Designing a minibinder against a Bacteroidota peroxiredoxin

The target was a peroxiredoxin from Bacteroidota.

Target sequence: MKLSLYQQAPDFSTTDVYGASINLKNLRGKKVYLAFERNAGCPVCNLRMHTLLKQAEHFKKNNITVLMVYESSTEKMKEYLGRNDYPFHFIADPENALYQAYYIEQSLGKALRSLFNGIVSKVTQGKRLFKKPMKQDGHASTIPSEFVIGEDGKLANIHYGRYIGDHLPIDAIL

Starting binder sequence: GLSKREIKMIIYLIMTAIIAIAKREVEERKEEAKDHGDDEEEEAIERLESLIEILEAFRAEFMKELAQ

Structure prediction before any mutation:
Amino acid sequence: MKLSLYQQAPDFSTTDVYGASINLKNLRGKKVYLAFERNAGCPVCNLRMHTLLKQAEHFKKNNITVLMVYESSTEKMKEYLGRNDYPFHFIADPENALYQAYYIEQSLGKALRSLFNGIVSKVTQGKRLFKKPMKQDGHASTIPSEFVIGEDGKLANIHYGRYIGDHLPIDAIL
Amino acid sequence: GLSKREIKMIIYLIMTAIIAIAKREVEERKEEAKDHGDDEEEEAIERLESLIEILEAFRAEFMKELAQ
């Protein structure tokens, strides 16, 4: 059952790839942007991450905590990110526990729809942004989805992607 | 009508054909570019290689479903 606006966001407690504790309950009082991506080697996901990095000052100014969830292992995420010099929390979820809790879809139909929605251009652009060559892991059919969790812990915005590369505009996060 | 399995097999075969065509095009373009490649030709090759990577990943996932 996909999540609905204004319900309580499914709670979780985890550790980000650099050892910081993440407990959703402890983020009350702050707006949370929670993004479910594919894997560390996905060029479309890399393009999105770099797009979000360009907005880091806006997220900070608006007191928004950014949580980026990937299907890749902690080790693969460290290979992708390198140094801990990002203003975001990166969460490795190779067992898909958070993906299941948020009803993130795996859909080959929606993945194929991406071919008509600019995925070749996004892959080409995203490949150029990697610090070093990365191989994809995870599921090819995982469709990214994004959530904005209000200061009260309730879902203020929900975007289940319609295809790979279908992301919320920045203004919808702020 | 076609079963869900038959539809998946058709999509798999279409992807396989497109991959083969794209790979042939990449090889032809790379051969032409050996002498005097430029940025436009390099970008065209890059886009085709991206398409191949995308389709190979999708095809592998379809194969997993067909094997079930």

All structures and binding effects described here were predicted by computation, and none was measured.

1. The replacements L51V and F58L, both in binder helix 2, ranked far lower than the starting design, which served as the reference. L51 had rested against target V120, and F58 had sat among target A111, L112, L115 and I164. The variant could not be placed reliably on the target. Shrinking both side chains probably removed too much hydrophobic contact, though their separate effects were unknown. Neither was kept.

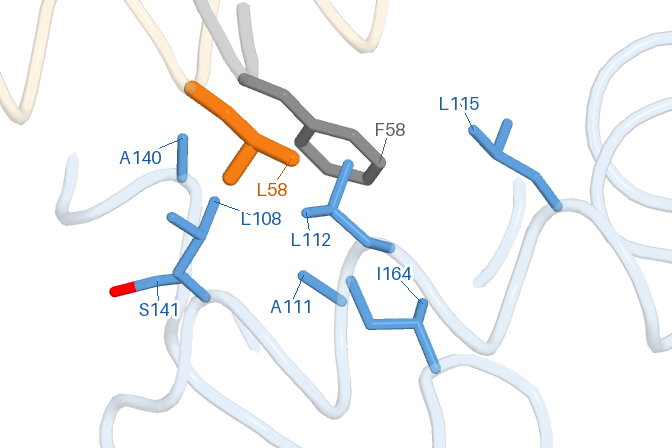
Binder replacement F58L near target A111, L112, L115 and I164, with the old side chain in gray, the new one in orange and target residues in blue. Here and below, any dashes link polar atoms that lie close in one sampled model; the text goes by what most predictions agree on, which may be fewer bonds.

2. With S50K in helix 2, predicted binding was sharply reduced. The serine had touched target V123 and formed a hydrogen bond with target T124, whereas the lysine variant had no dependable binding geometry. A long, charged side chain may not have fitted so close to the target helix. S50 stayed.

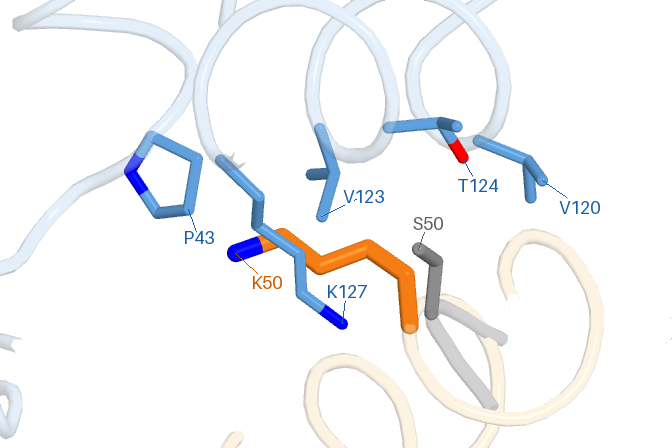
Binder replacement S50K, overlaid on the earlier design's pose, near target V120, V123, T124 and K127.

3. The helix 2 variant A57F was predicted to bind more weakly. Alanine had only grazed A140 in a target loop, while phenylalanine lay against both target Q136 and A140. The added contact did not help, perhaps because a rigid aromatic ring suited this fairly polar loop poorly. The replacement was dropped.

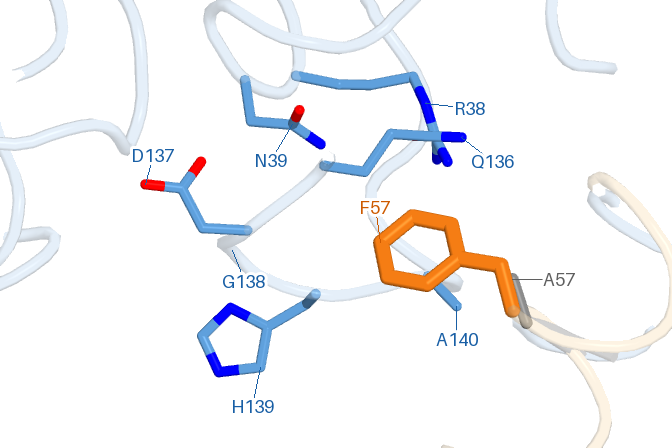
Binder replacement A57F beside target R38, N39 and the stretch from Q136 to A140.

4. F62I, toward the end of helix 2, made the modelled interaction stronger. Phenylalanine had contacted target L108 and L112, while isoleucine contacted only L108, and M15 of binder helix 1 now packed against L112. Binder E61 and E65 lost their packing on L108, and E61 settled against target S141. The smaller, branched side chain may have let both helices seat better on the hydrophobic patch. This variant became the reference.

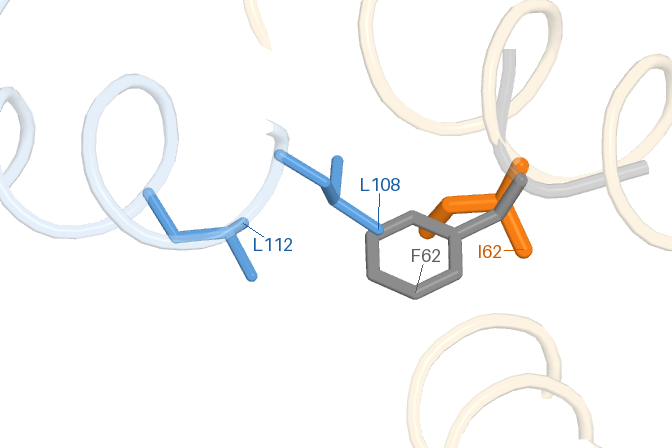
Binder replacement F62I with target L108 and L112.

5. A57P ranked far lower than the reference. Proline only brushed target Q136 and A140, but the losses spread along helix 2: binder E43 gave up its salt bridge to target R128, binder L51 left target V120, and binder F58 left target L115. Proline cannot donate a backbone hydrogen bond, so it probably distorted the helix carrying these residues. Alanine was retained.

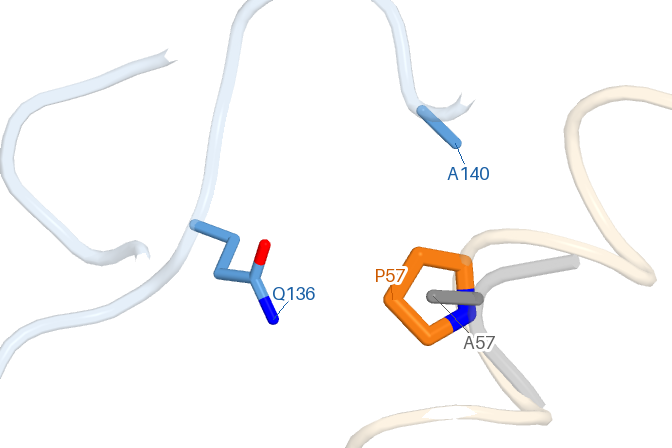
Binder replacement A57P with target Q136 and A140.

6. Combining R47H and E61D in helix 2 reduced predicted binding. Histidine kept arginine's contact with target V120 and added T124. Aspartate, like glutamate, packed against target A140 and hydrogen-bonded to S141; it gained a bond to the A140 backbone but no longer packed against S141. Binder E43 also lost its salt bridge to target R128, which may have offset the gains. Neither replacement could be blamed alone, and both were discarded.

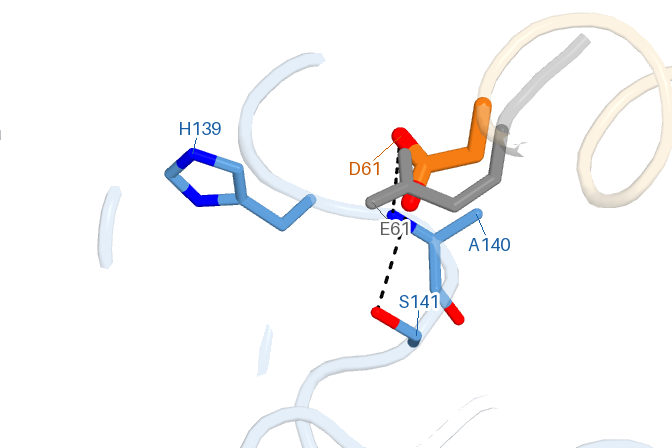
Binder replacement E61D beside target H139, A140 and S141.

7. With E43Q and E46H, early in helix 2, the modelled interaction became much weaker. Both glutamates had formed salt bridges with target R128. Afterward, the glutamine hardly reached R128 and the histidine only skimmed target T124. Removing the negative charge opposite that arginine was the likely cause, although the pair did not reveal which glutamate mattered more. Both glutamates stayed.

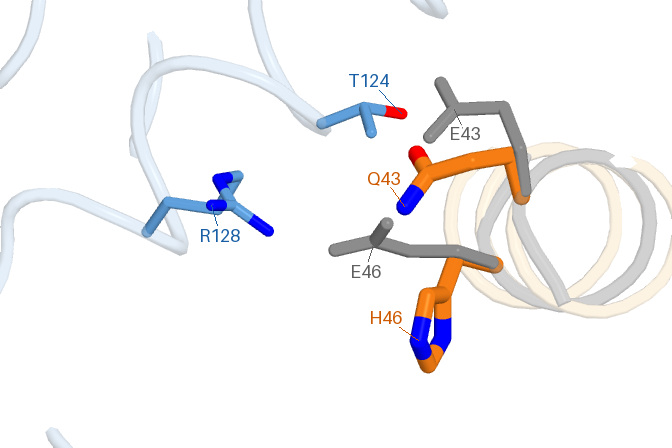
Binder replacements E43Q and E46H near target T124 and R128.

8. E61R was predicted to bind far more weakly. Glutamate had fitted against target A140 and S141, with a hydrogen bond to the serine, and with arginine no convincing complex emerged. The longer side chain, the reversed charge or both may have been incompatible with this loop. The reference was unchanged.

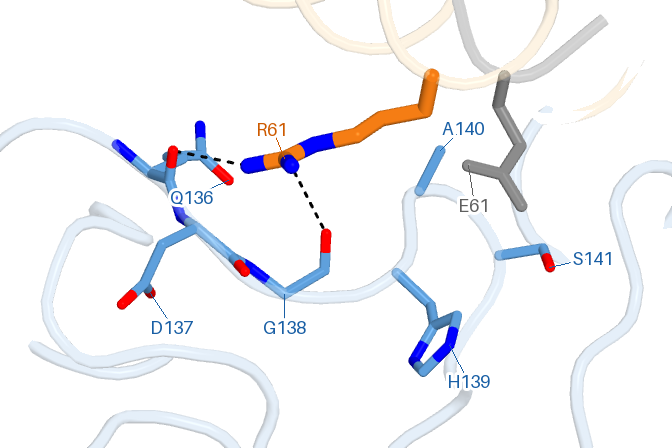
Binder replacement E61R alongside target residues Q136 through S141.

9. A57T left predicted binding essentially unchanged. Threonine made glancing contact with target Q136 as well as A140, adding little to alanine. Binder M15 lost its packing against target L112, and binder E61 lost both its packing and its hydrogen bond with target S141. Those contacts therefore seemed dispensable in this setting. The replacement was not adopted.

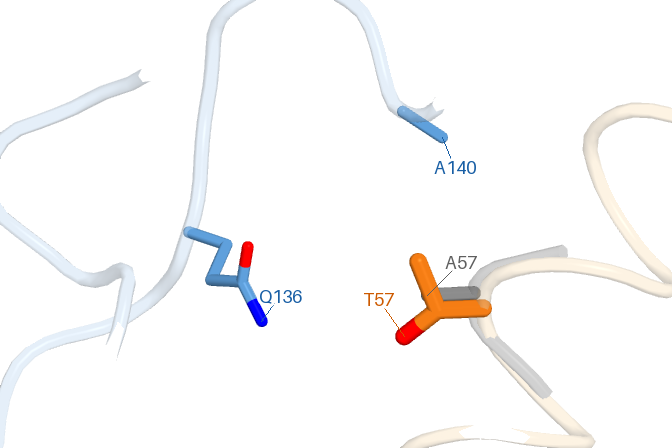
Binder replacement A57T next to target Q136 and A140.

10. The L51Y variant ranked much lower. Tyrosine still lay against target V120, as leucine had, but other contacts disappeared: binder M15 with target L112, binder R47 with target V120, and the salt bridge from binder E43 to target R128. A bulky ring with a polar tip may have pushed the binder out of position on this nonpolar surface. Leucine was kept.

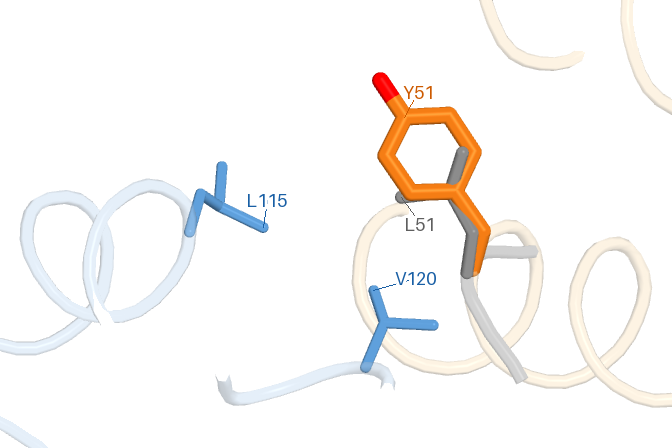
Binder replacement L51Y with target L115 and V120.

11. M15H and K30R, both in helix 1, together weakened the modelled interaction. Methionine had packed against target L112, which histidine scarcely reached. Binder position 30 made no lasting target contact with either side chain, while binder E65 regained contact with target L108. Poorer hydrophobic cover of L112 was a plausible explanation, but M15H was not tested alone. Neither replacement was carried forward.

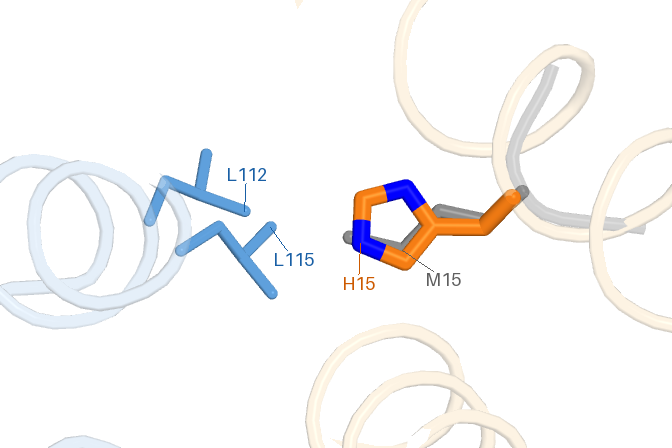
Binder replacement M15H near target L112 and L115.

12. E65R, near the binder's C terminus, was predicted to bind more tightly. Glutamate had made only marginal contact with target L108. Arginine packed against that leucine and formed a hydrogen bond with target S141. It probably suited this boundary between nonpolar and polar surface because it combines a hydrocarbon stem with a tip that donates hydrogen bonds. The reference now carried F62I and E65R.

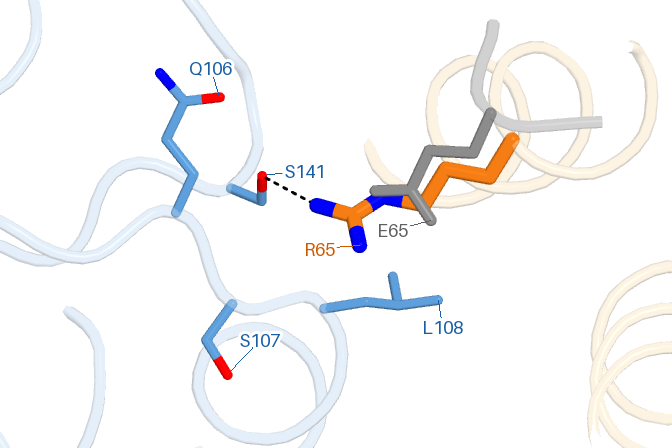
Binder replacement E65R among target Q106, S107, L108 and S141.

13. S50A with E53D, in the middle of helix 2, ranked about level with the reference. Alanine preserved the contact with target V123 but lost serine's hydrogen bond to T124. Aspartate preserved the salt bridge to target K127 but lost glutamate's packing against it. Small size at binder position 50 and negative charge at 53 thus appeared to be enough. The pair was not taken up.

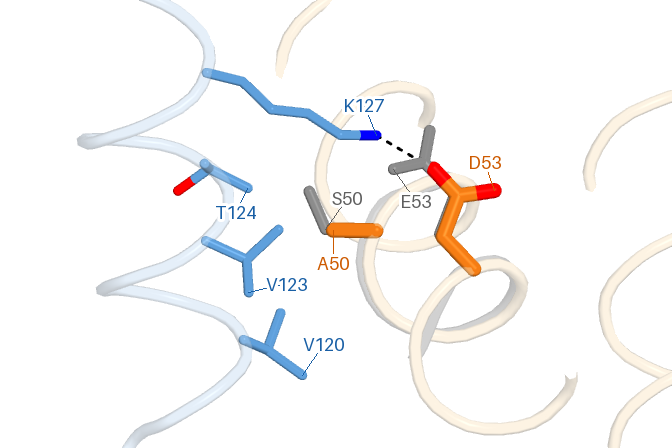
Binder replacements S50A and E53D facing target V120, V123, T124 and K127.

14. Predicted binding improved with I54V and A57L in helix 2. Valine kept isoleucine's contacts with target I119 and V123 but gave up V120. Leucine packed against target A140, which alanine had only grazed, and binder S50 gained packing against target T124. Trimming one side chain may have let the helices sit closer while the other reached the loop, but neither could be credited separately. Both entered the reference.

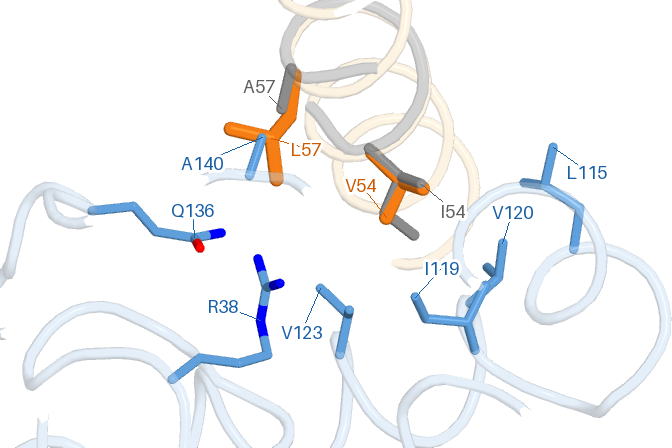
Binder replacements I54V and A57L with target I119, V120, V123, Q136 and A140.

15. I11L, in helix 1, made no appreciable difference to the modelled interaction. Isoleucine and leucine each only just reached target L112. Exchanging similar hydrophobic side chains at the rim of the interface presumably changed too little to matter. I11 remained.

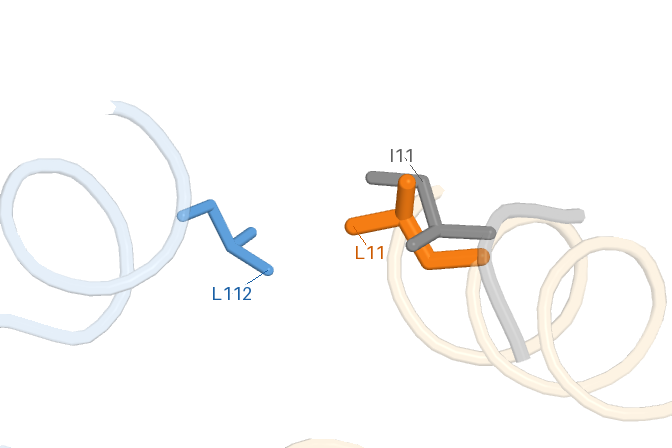
Binder replacement I11L near target L112.

16. The R47F variant ranked about the same as the reference. By this stage, arginine was making only light contact with target V120 and T124. Phenylalanine packed against V120, a reasonable hydrophobic pairing, and the contacts did not explain why it brought no gain. Arginine was retained.

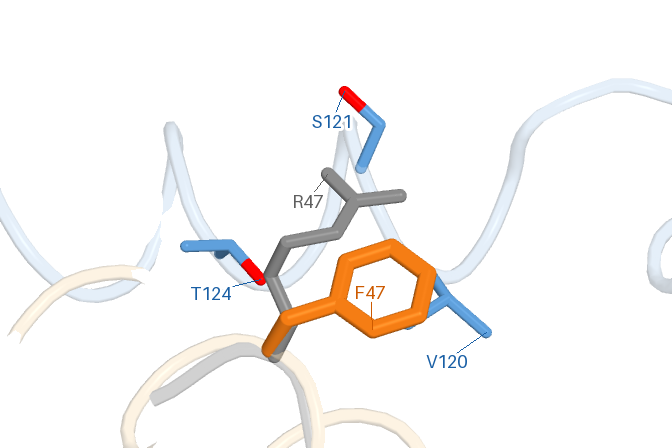
Binder replacement R47F beside target V120, S121 and T124.

17. With R47Q, predicted binding was effectively unchanged. Glutamine rested against target T124, in place of arginine's faint contacts with V120 and T124. Since charged, aromatic and neutral polar side chains had fared alike, binder position 47 probably contributed little. The reference stayed as it was.

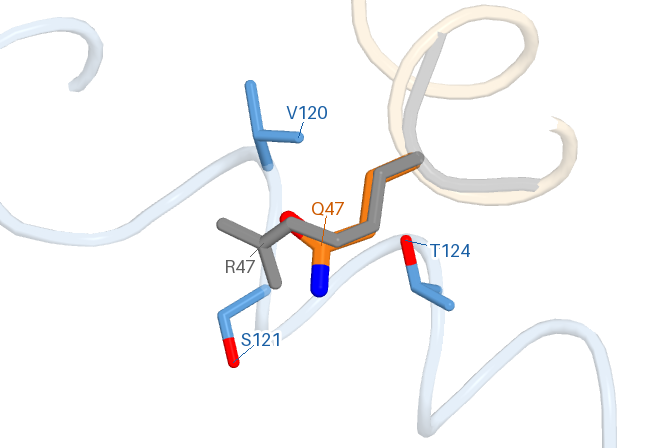
Binder replacement R47Q with target V120, S121 and T124.

18. The variant carrying L51F and R65W was predicted to bind more weakly. Phenylalanine maintained leucine's contact with target V120. Tryptophan found no stable contact, giving up arginine's packing against target L108 and its hydrogen bond to S141, although binder E61 picked up a bond to that serine. The lost arginine contacts, the ring at binder position 51 or both could have been responsible. Neither replacement was kept.

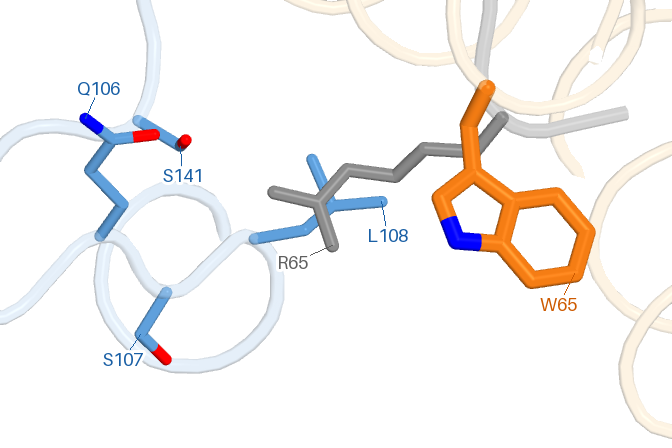
Binder replacement R65W near target Q106, S107, L108 and S141.

The best design was variant 14, which carried I54V, A57L, F62I and E65R. It ranked far higher than the starting design, and its interface was predicted with confidence.

Final binder sequence: GLSKREIKMIIYLIMTAIIAIAKREVEERKEEAKDHGDDEEEEAIERLESLIEVLELFRAEIMKRLAQ

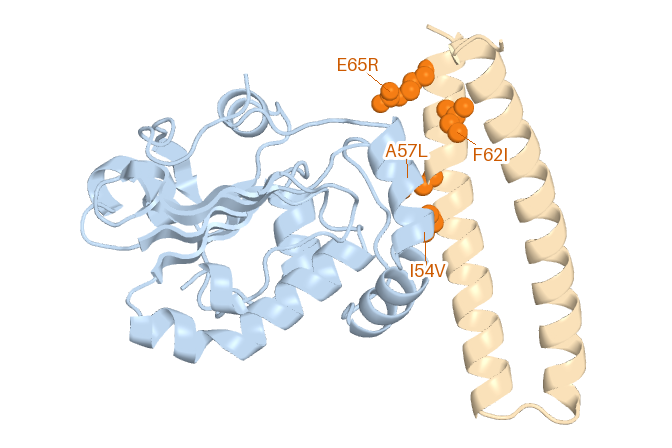
The whole final complex, with the target in pale blue, the binder in pale orange and the side chains that differ from the start as orange spheres.

Overall, the predictions favored a binder that presented a hydrophobic stripe along an unbroken helix 2. Binder F58 sat among target A111, L112, L115 and I164. Around it, medium or small aliphatic side chains did best: binder L51 on target V120, V54 on target I119 and V123, L55 on target L115, L57 on target A140, and I62 on target L108. V54 and L57 were supported only as a pair, and L55 was never varied.

Around that stripe, the predictions favored acidic side chains at binder positions 43 and 46 near target R128, with E46 holding the final salt bridge, and an acid at binder position 53 opposite target K127. They also favored a small residue at binder position 50, glutamate at 61 beside target A140, and arginine at 65 spanning target L108 and S141. Binder positions 11 and 47 tolerated the single replacements tried.

The binder changes that the predictions argued against were proline or phenylalanine at 57, lysine at 50, tyrosine at 51 and arginine at 61, along with shrinking L51 and F58 together or removing both acids near target R128.